A patch of hydrophobic and aromatic side chains edged with charges poses a double problem: a partner must cover the oily surface while satisfying the polar groups around it. Such a site occurs on the ribosomal silencing factor RsfS from a Paracoccaceae bacterium, and the partner here is a 71-residue minibinder. All structures and binding outcomes below come from computation, and none is measured.

Target: MQEKSQKTLSTIRDCLEDNKAFDIIEIDLKGKTEEADFMLIATGSSKTQISAISQKVMIKLKKEKVLSKIEGIDNCDWVLIDAGDVILNLFKKEVRNFYDLEKFWGSSF

Starting binder: MSKYERVLKNAEEEIGLEIIEKMADVVEEEGLLPFAMVFFIMIIVYKKEGGSDEEIEERGEIVIKAIKKLQ

Folding the sequences together gives this model.
Amino acid sequence: MQEKSQKTLSTIRDCLEDNKAFDIIEIDLKGKTEEADFMLIATGSSKTQISAISQKVMIKLKKEKVLSKIEGIDNCDWVLIDAGDVILNLFKKEVRNFYDLEKFWGSSF
Amino acid sequence: MSKYERVLKNAEEEIGLEIIEKMADVVEEEGLLPFAMVFFIMIIVYKKEGGSDEEIEERGEIVIKAIKKLQ
């Protein structure tokens, strides 16, 4: 039931941590929207690191047969990976601060 | 229907504020689809956690200004 979204979440979280993404935040969306169970927000130190992490996440999701879509990989200011039940947002630090997602919208974290 | 389209429809139905339509217009003009679903998901979450209509309008205007400034 929720075991698949927990596995997808763990796969993405572990990939972020293993590749040194930072300021990682998980948002539980269950009961709030039907479009996903979790949102992840993370920061990369450079466009090159963000690109590398994004590609590794997509490879791991493919190996786990999780249908996913990626946006923003060309410039890597904000990469969005929609893995169905889990939505990853990977930002450059200055872009993350500009939108202030965790302060402005993060009422439950 | 795309996930963005479903999220936007849900935001319009559940919140029913003019700011949601203003946000949708701006994100479409500035080409932020599908990134914009993140903003609408977070506003739905805020509303369901007891957020006020006034605060939602304020947050929507800040997002609109941010999008226009980046673009």
């Amino acid at each position: 039931m929720q075991e698949k979204s927990q596995k997808t979440l763990s796969t993405i979280r572990d990939c972020l941590e293993d590749n040194k993404a930072f300021d990682i935040i998980e948002i539980d969306l269950k009961g709030k929207t039907e479009e996903a169970d979790f949102m992840l927000i993370a920061t990369g130190s450079s466009k090159t690191q963000i690109s590398a992490i994004s590609q590794k996440v997509m490879i791991k999701l493919k190996k786990e047969k999780v249908l996913s879509k990626i946006e923003g990989i060309d410039n890597c200011d904000w990469v969005l990976i929609d893995a169905g039940d889990v939505i990853l947002n990977l930002f450059k630090k200055e872009v993350r601060n500009f939108y202030d997602l965790e302060k402005f919208w993060g009422s439950s974290f | 229907m795309s996930k963005y389209e479903r999220v936007l429809k849900n935001a319009e139905e559940e919140i029913g504020l003019e700011i949601i339509e203003k946000m949708a217009d701006v994100v479409e003009e500035e080409g932020l689809l599908p990134f914009a679903m993140v903003f609408f998901i977070m506003i739905i979450v805020y509303k369901k956690e007891g957020g006020s209509d006034e605060e939602i309008e304020e947050r929507g205007e800040i997002v609109i200004k941010a999008i226009k400034k980046l673009q």

The binder lays helix 3 across the target's M39, W78, L80 and W105. Helix 1 faces the target's acidic E35 and D82, and helix 4 its aromatic F98, Y99 and F104. Each swap names a binder residue, and each mutant is compared with the baseline, the best design so far.

Should I43V+I44R be adopted, the target is predicted to be held about equally tightly. The smaller valine loses the target's W105, while the arginine hydrogen-bonds to its T33 and pairs with E35. The pose shifts and binder K3 loses contacts, so gains and losses may cancel.

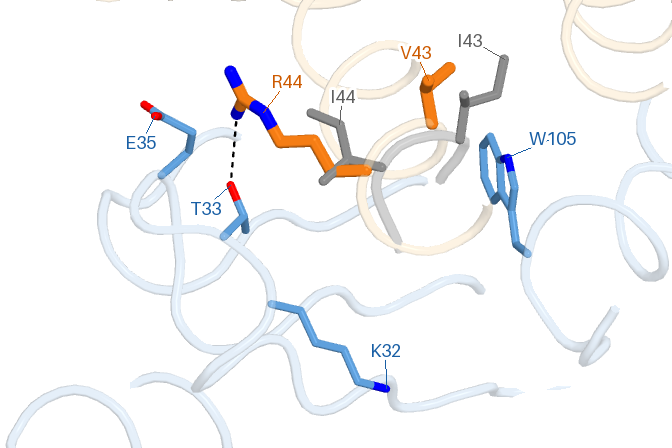
I43V+I44R near target K32, T33, E35 and W105, with old side chains gray, new ones orange and target residues blue. Here and below, any dashes link polar atoms that lie close in one sampled model; some don't hold up in repeat predictions, and the text doesn't count them.

I41V+E49R is a predicted regression from the baseline. In helix 3, valine keeps the isoleucine's contacts with target L29 and M39. Arginine reaches the target's F109 but forfeits the glutamate's salt bridge to K32 and hydrogen bonds to S107 and S108, plausibly the greater cost.

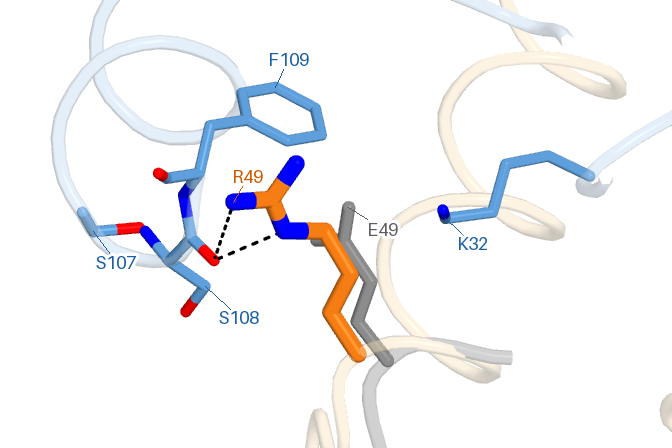
E49R with target K32, S107, S108 and F109.

Should the binder carry F35M+E58M, its computed affinity holds about steady. Methionine covers the target's E71, W78 and L80 as phenylalanine did, adding G72, so an aromatic ring seems dispensable here. Position 58, in helix 4, makes no lasting contact in either form.

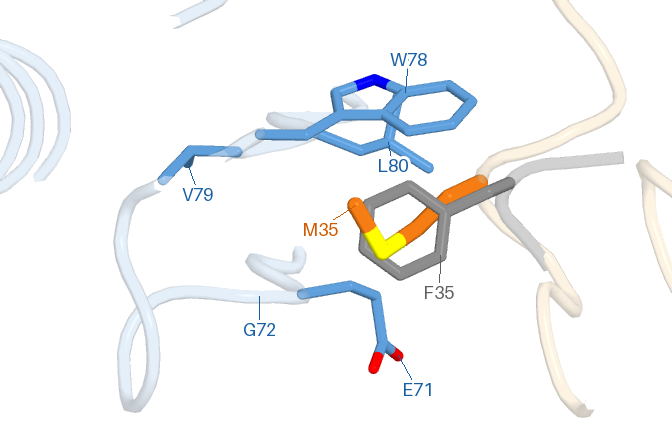
F35M with target E71, G72, W78 and L80.

R6Q+F39K is predicted to destabilize binding. In helix 1, glutamine still touches the target's E35 but cannot form arginine's salt bridge. Lysine abandons the phenylalanine's partners, target W78 and Y99, for W105 and F109 as the pose moves. A charge probably suits this aromatic surface poorly.

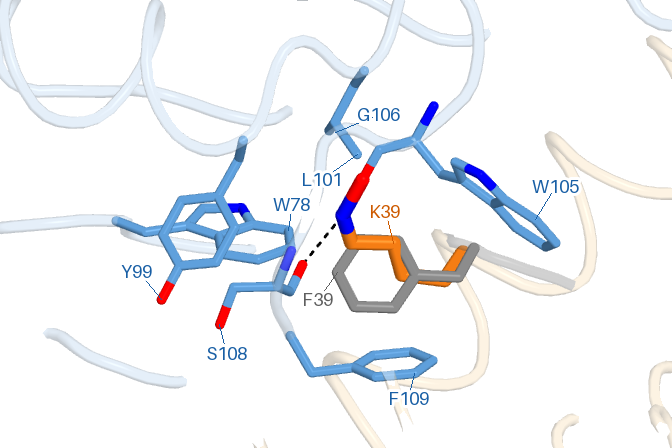
F39K with target W78, Y99, L101, W105 and F109.

Predicted binding after K3Y+R59K is sharply reduced. The lysine at position 3 pairs with the target's D82 and hydrogen-bonds to the backbone of E35 and G84; tyrosine retains only the E35 bond. In helix 4, the shorter K59 still touches target F104 but loses the bond to its backbone. Both swaps remove polar anchors.

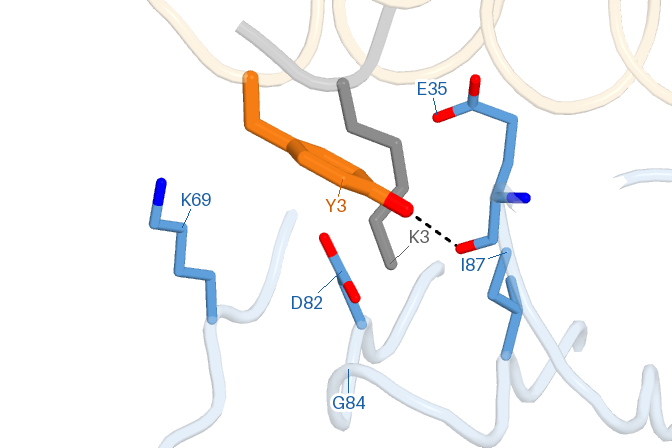
K3Y with target E35, D82 and G84.

With M37K+R59L, the target is expected to be held more weakly. Lysine trades methionine's packing against target L80, D82 and I87 for a salt bridge to D82, perhaps competing with binder K3, which loses contacts there. Leucine rests against the target's K103 and F104 but cannot donate arginine's hydrogen bond.

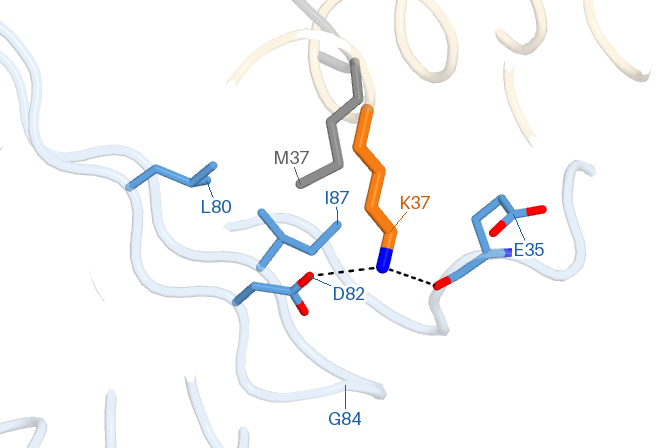
M37K with target L80, D82 and I87.

R6I+K48Q falls behind the baseline in prediction. Isoleucine touches the target's E35 without a salt bridge, while glutamine, in helix 3, preserves the lysine's contacts with target K32. The lost ion pair may matter, as may the loosening of helix 4 from the target's F104 and W105.

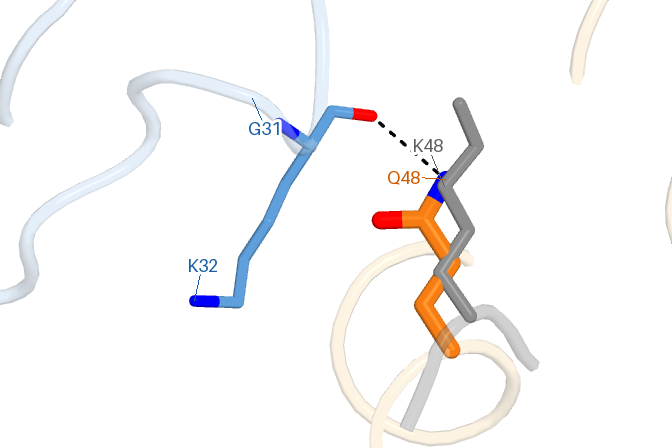
K48Q with target G31 and K32.

Should the binder carry K3W+I41L, its modelled affinity falls steeply. Tryptophan lies against the target's D82 and I87 with none of lysine's polar bonds. Leucine keeps target M39 but exchanges L29 for T33 and E35. Bulk appears to be a poor substitute for charge at position 3.

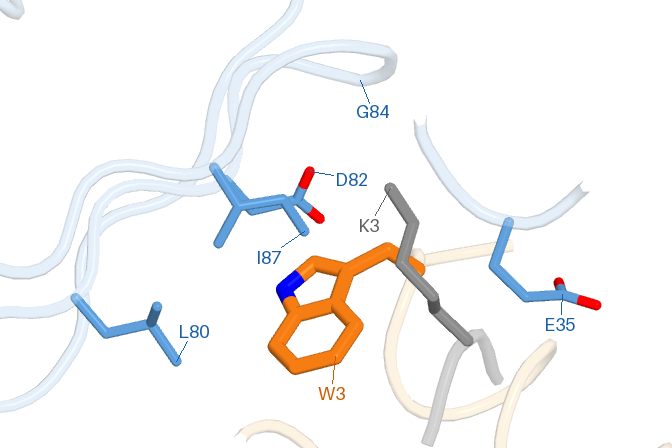
K3W with target E35, D82, G84 and I87.

N10D+M37I is computed to be roughly neutral for binding. Aspartate, in helix 1, brings a like charge near the target's E35, which asparagine only grazed. Isoleucine gives up methionine's packing and merely brushes target I87. Both look unfavorable, and the contacts leave the tolerance unexplained.

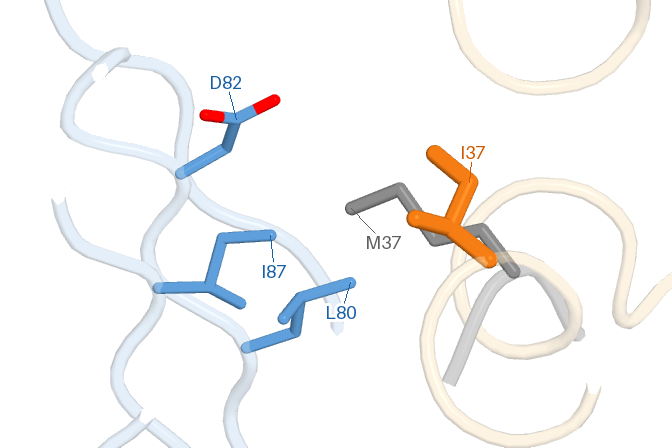
M37I with target L80, D82 and I87.

Binding after M42Q+K48W is predicted to decline. Glutamine leaves the target's I27, M39 and F109, keeps W105, and gains F104 and a hydrogen bond to the L101 backbone. Tryptophan scarcely reaches target K32 and loses lysine's bond to its backbone. Either swap could be responsible.

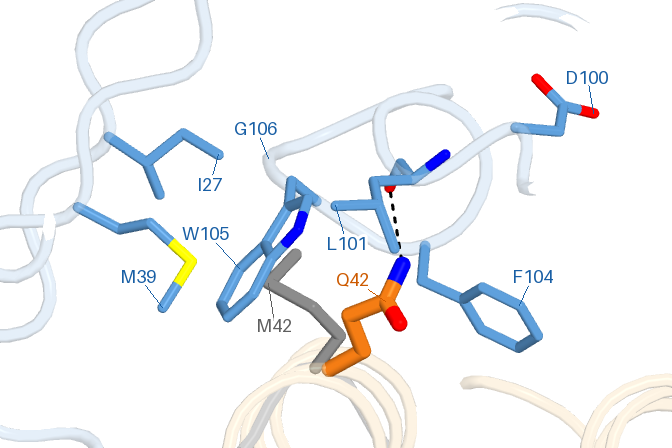
M42Q with target I27, M39, L101, F104 and W105.

Should K3L+I41Q be adopted, the predicted hold on the target is far weaker. No reliable pose emerges, so new contacts cannot be read. Leucine cannot reproduce lysine's polar bonds, and glutamine would put an amide against the target's hydrophobic L29 and M39.

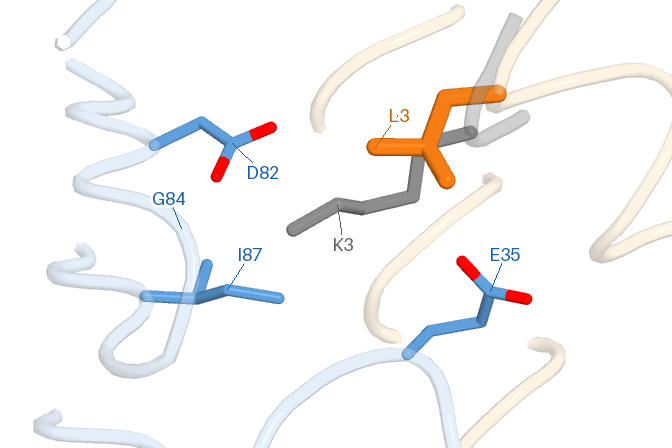
K3L, laid onto the earlier design's pose, with target E35, D82 and G84.

M42K+K69E is a predicted improvement and becomes the baseline. Of methionine's target partners, lysine keeps only F109, while glutamate in helix 4 touches target F98 as its predecessor did. These contacts do not explain the gain, though new hydrogen bonds from binder N10 to target T33 and binder K48 to the target's G31 backbone may help.

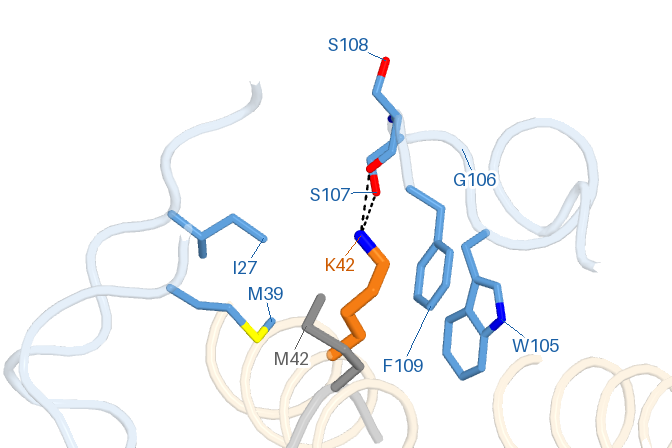
M42K with target I27, M39, W105 and F109.

Should this binder carry M37K+K42E, its expected affinity drops steeply. K37 again pairs with the target's D82, and binder K3 again loses contacts. In a shifted pose, residue 42 leaves target F109 for F104 and W105, where a carboxylate probably finds little to offset shedding its water.

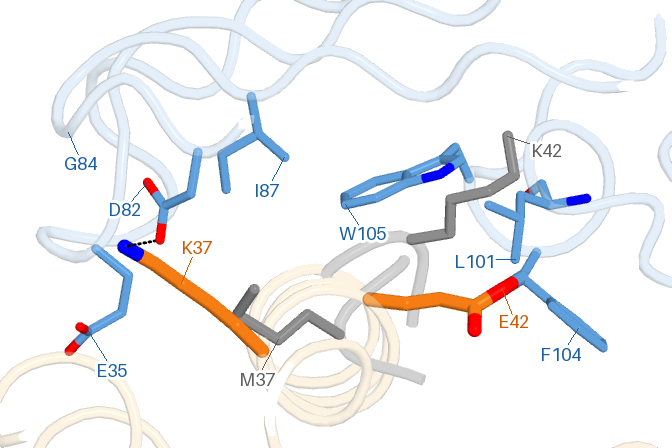
M37K+K42E with target D82, I87, F104 and W105.

P34L+K42Q is predicted to stabilize binding and is carried forward. Leucine extends proline's contacts with target E71 and L80 to I70 and D82. Unlike proline it has a backbone NH, and as the pose shifts, binder residues 33 to 35 form backbone hydrogen bonds with target E71. Uncharged glutamine moves from the target's F109 to F104 and W105. The credit cannot be divided.

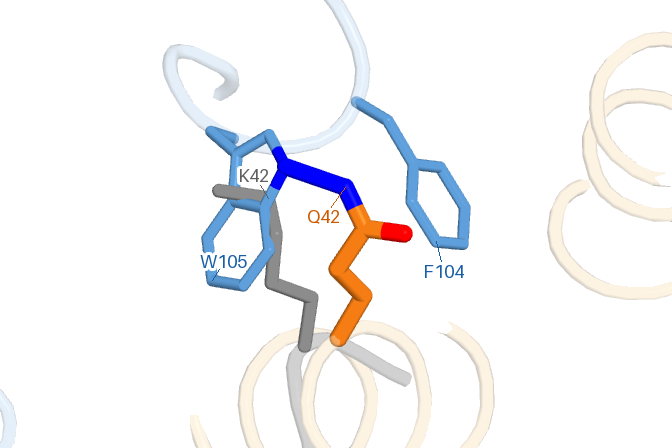
K42Q with target F104 and W105, the old binder laid onto the new pose.

Modelled binding after I43L+K48E is greatly reduced. Leucine touches the target's F104 just as isoleucine does. Glutamate loses lysine's hydrogen bond to the backbone of target K32 and nearly all contact with that residue. A carboxylate cannot donate to a backbone carbonyl, which makes it the likelier cause.

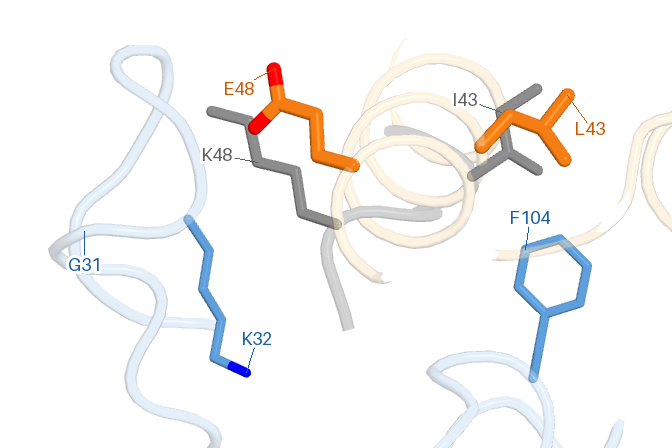
I43L+K48E with target G31, K32 and F104.

With N10Q+I43L, the target is predicted to be held more tightly, and this mutant becomes the baseline. Where asparagine only skims target E35, the longer glutamine hydrogen-bonds to T33 and the K32 backbone. Leucine keeps the target's F104. The added reach probably helps, and leucine's presence here further implicates K48E in the preceding loss.

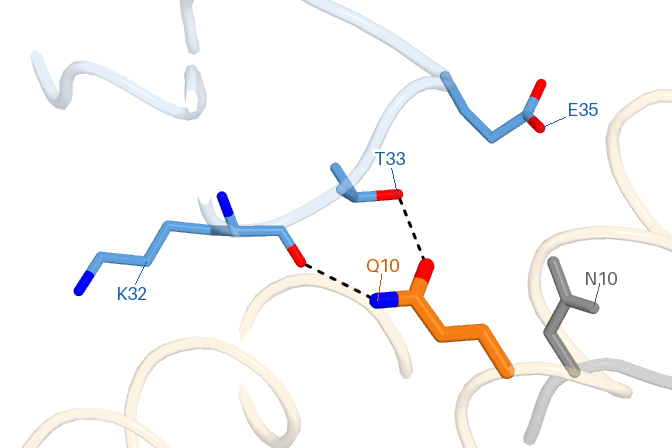
N10Q with target K32, T33 and E35.

L34M+E69T is a computed step back from the baseline. Methionine loses leucine's contacts with target I70 and D82 and the backbone bond to E71, and the pose moves. The short threonine loses the hydrogen bond that glutamate now makes to target Y99. Both losses could contribute.

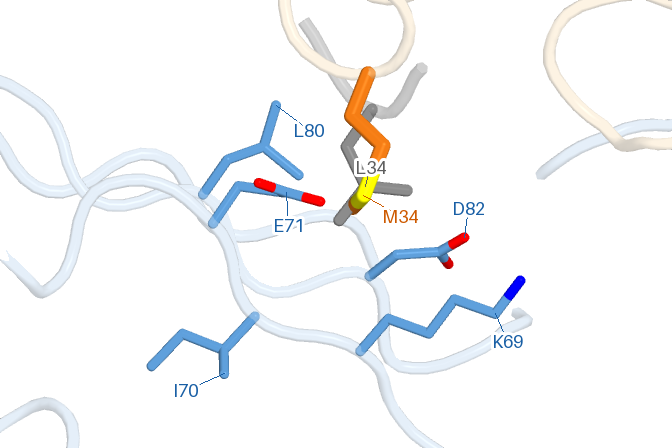
L34M with target K69, I70, E71, L80 and D82.

Should the binder carry Q42K+K48E, its predicted affinity falls sharply. Lysine keeps the target's F104 and W105 and adds I27, M39 and a bond to the F104 backbone. Glutamate still touches target K32, but binder L33 and L34 lose contacts around target E71. Local contacts explain little, although K48E recurs in both of these large losses.

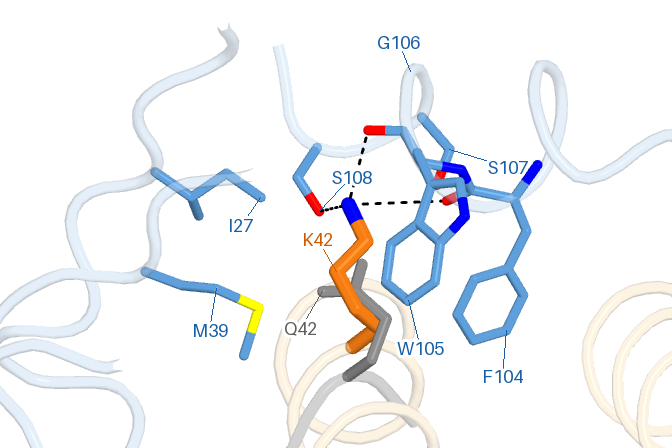
Q42K with target I27, M39, F104 and W105.

The best design overall carries N10Q+P34L+M42Q+I43L+K69E relative to the start. It is predicted to bind far better, with a confidently modelled interface.

Final binder: MSKYERVLKQAEEEIGLEIIEKMADVVEEEGLLLFAMVFFIQLIVYKKEGGSDEEIEERGEIVIKAIKELQ

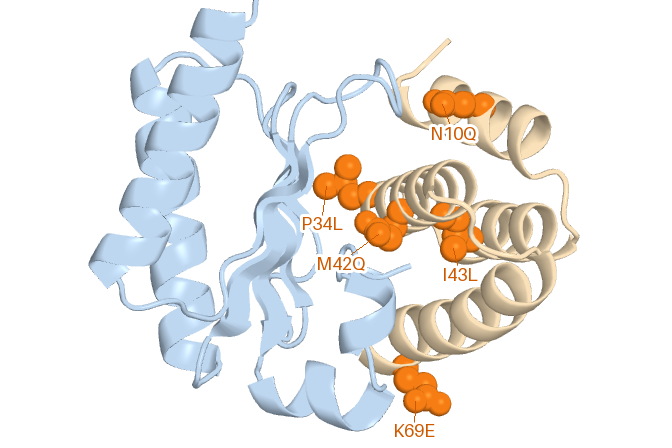
The final complex, target pale blue and binder pale orange, with side chains that differ from the start as orange spheres.

The predictions favor a hydrophobic center held by well-placed polar groups. In helix 1, they favor lysine at 3 and arginine at 6 against the target's D82 and E35, and glutamine at 10 to reach its T33. In helix 3, they favor leucine at 34, with the backbone bonded to target E71, phenylalanine or methionine at 35 over target W78 and L80, and hydrophobic residues at 38, 41 and 43. Position 42 accepts glutamine beside the target's F104 and W105, and 48 fares best as lysine. In helix 4, the favored design has arginine at 59 bonding to the target backbone, glutamate at 69 bonding to target Y99, and leucine at 70 against target W78 and Y99.

The predictions disfavor hydrophobic or aromatic residues at binder position 3, lysine at 37 or 39, and glutamate at 42 or 48. Since every swap comes paired with another, recurring patterns, such as those at 3 and 48, are the firmest guides.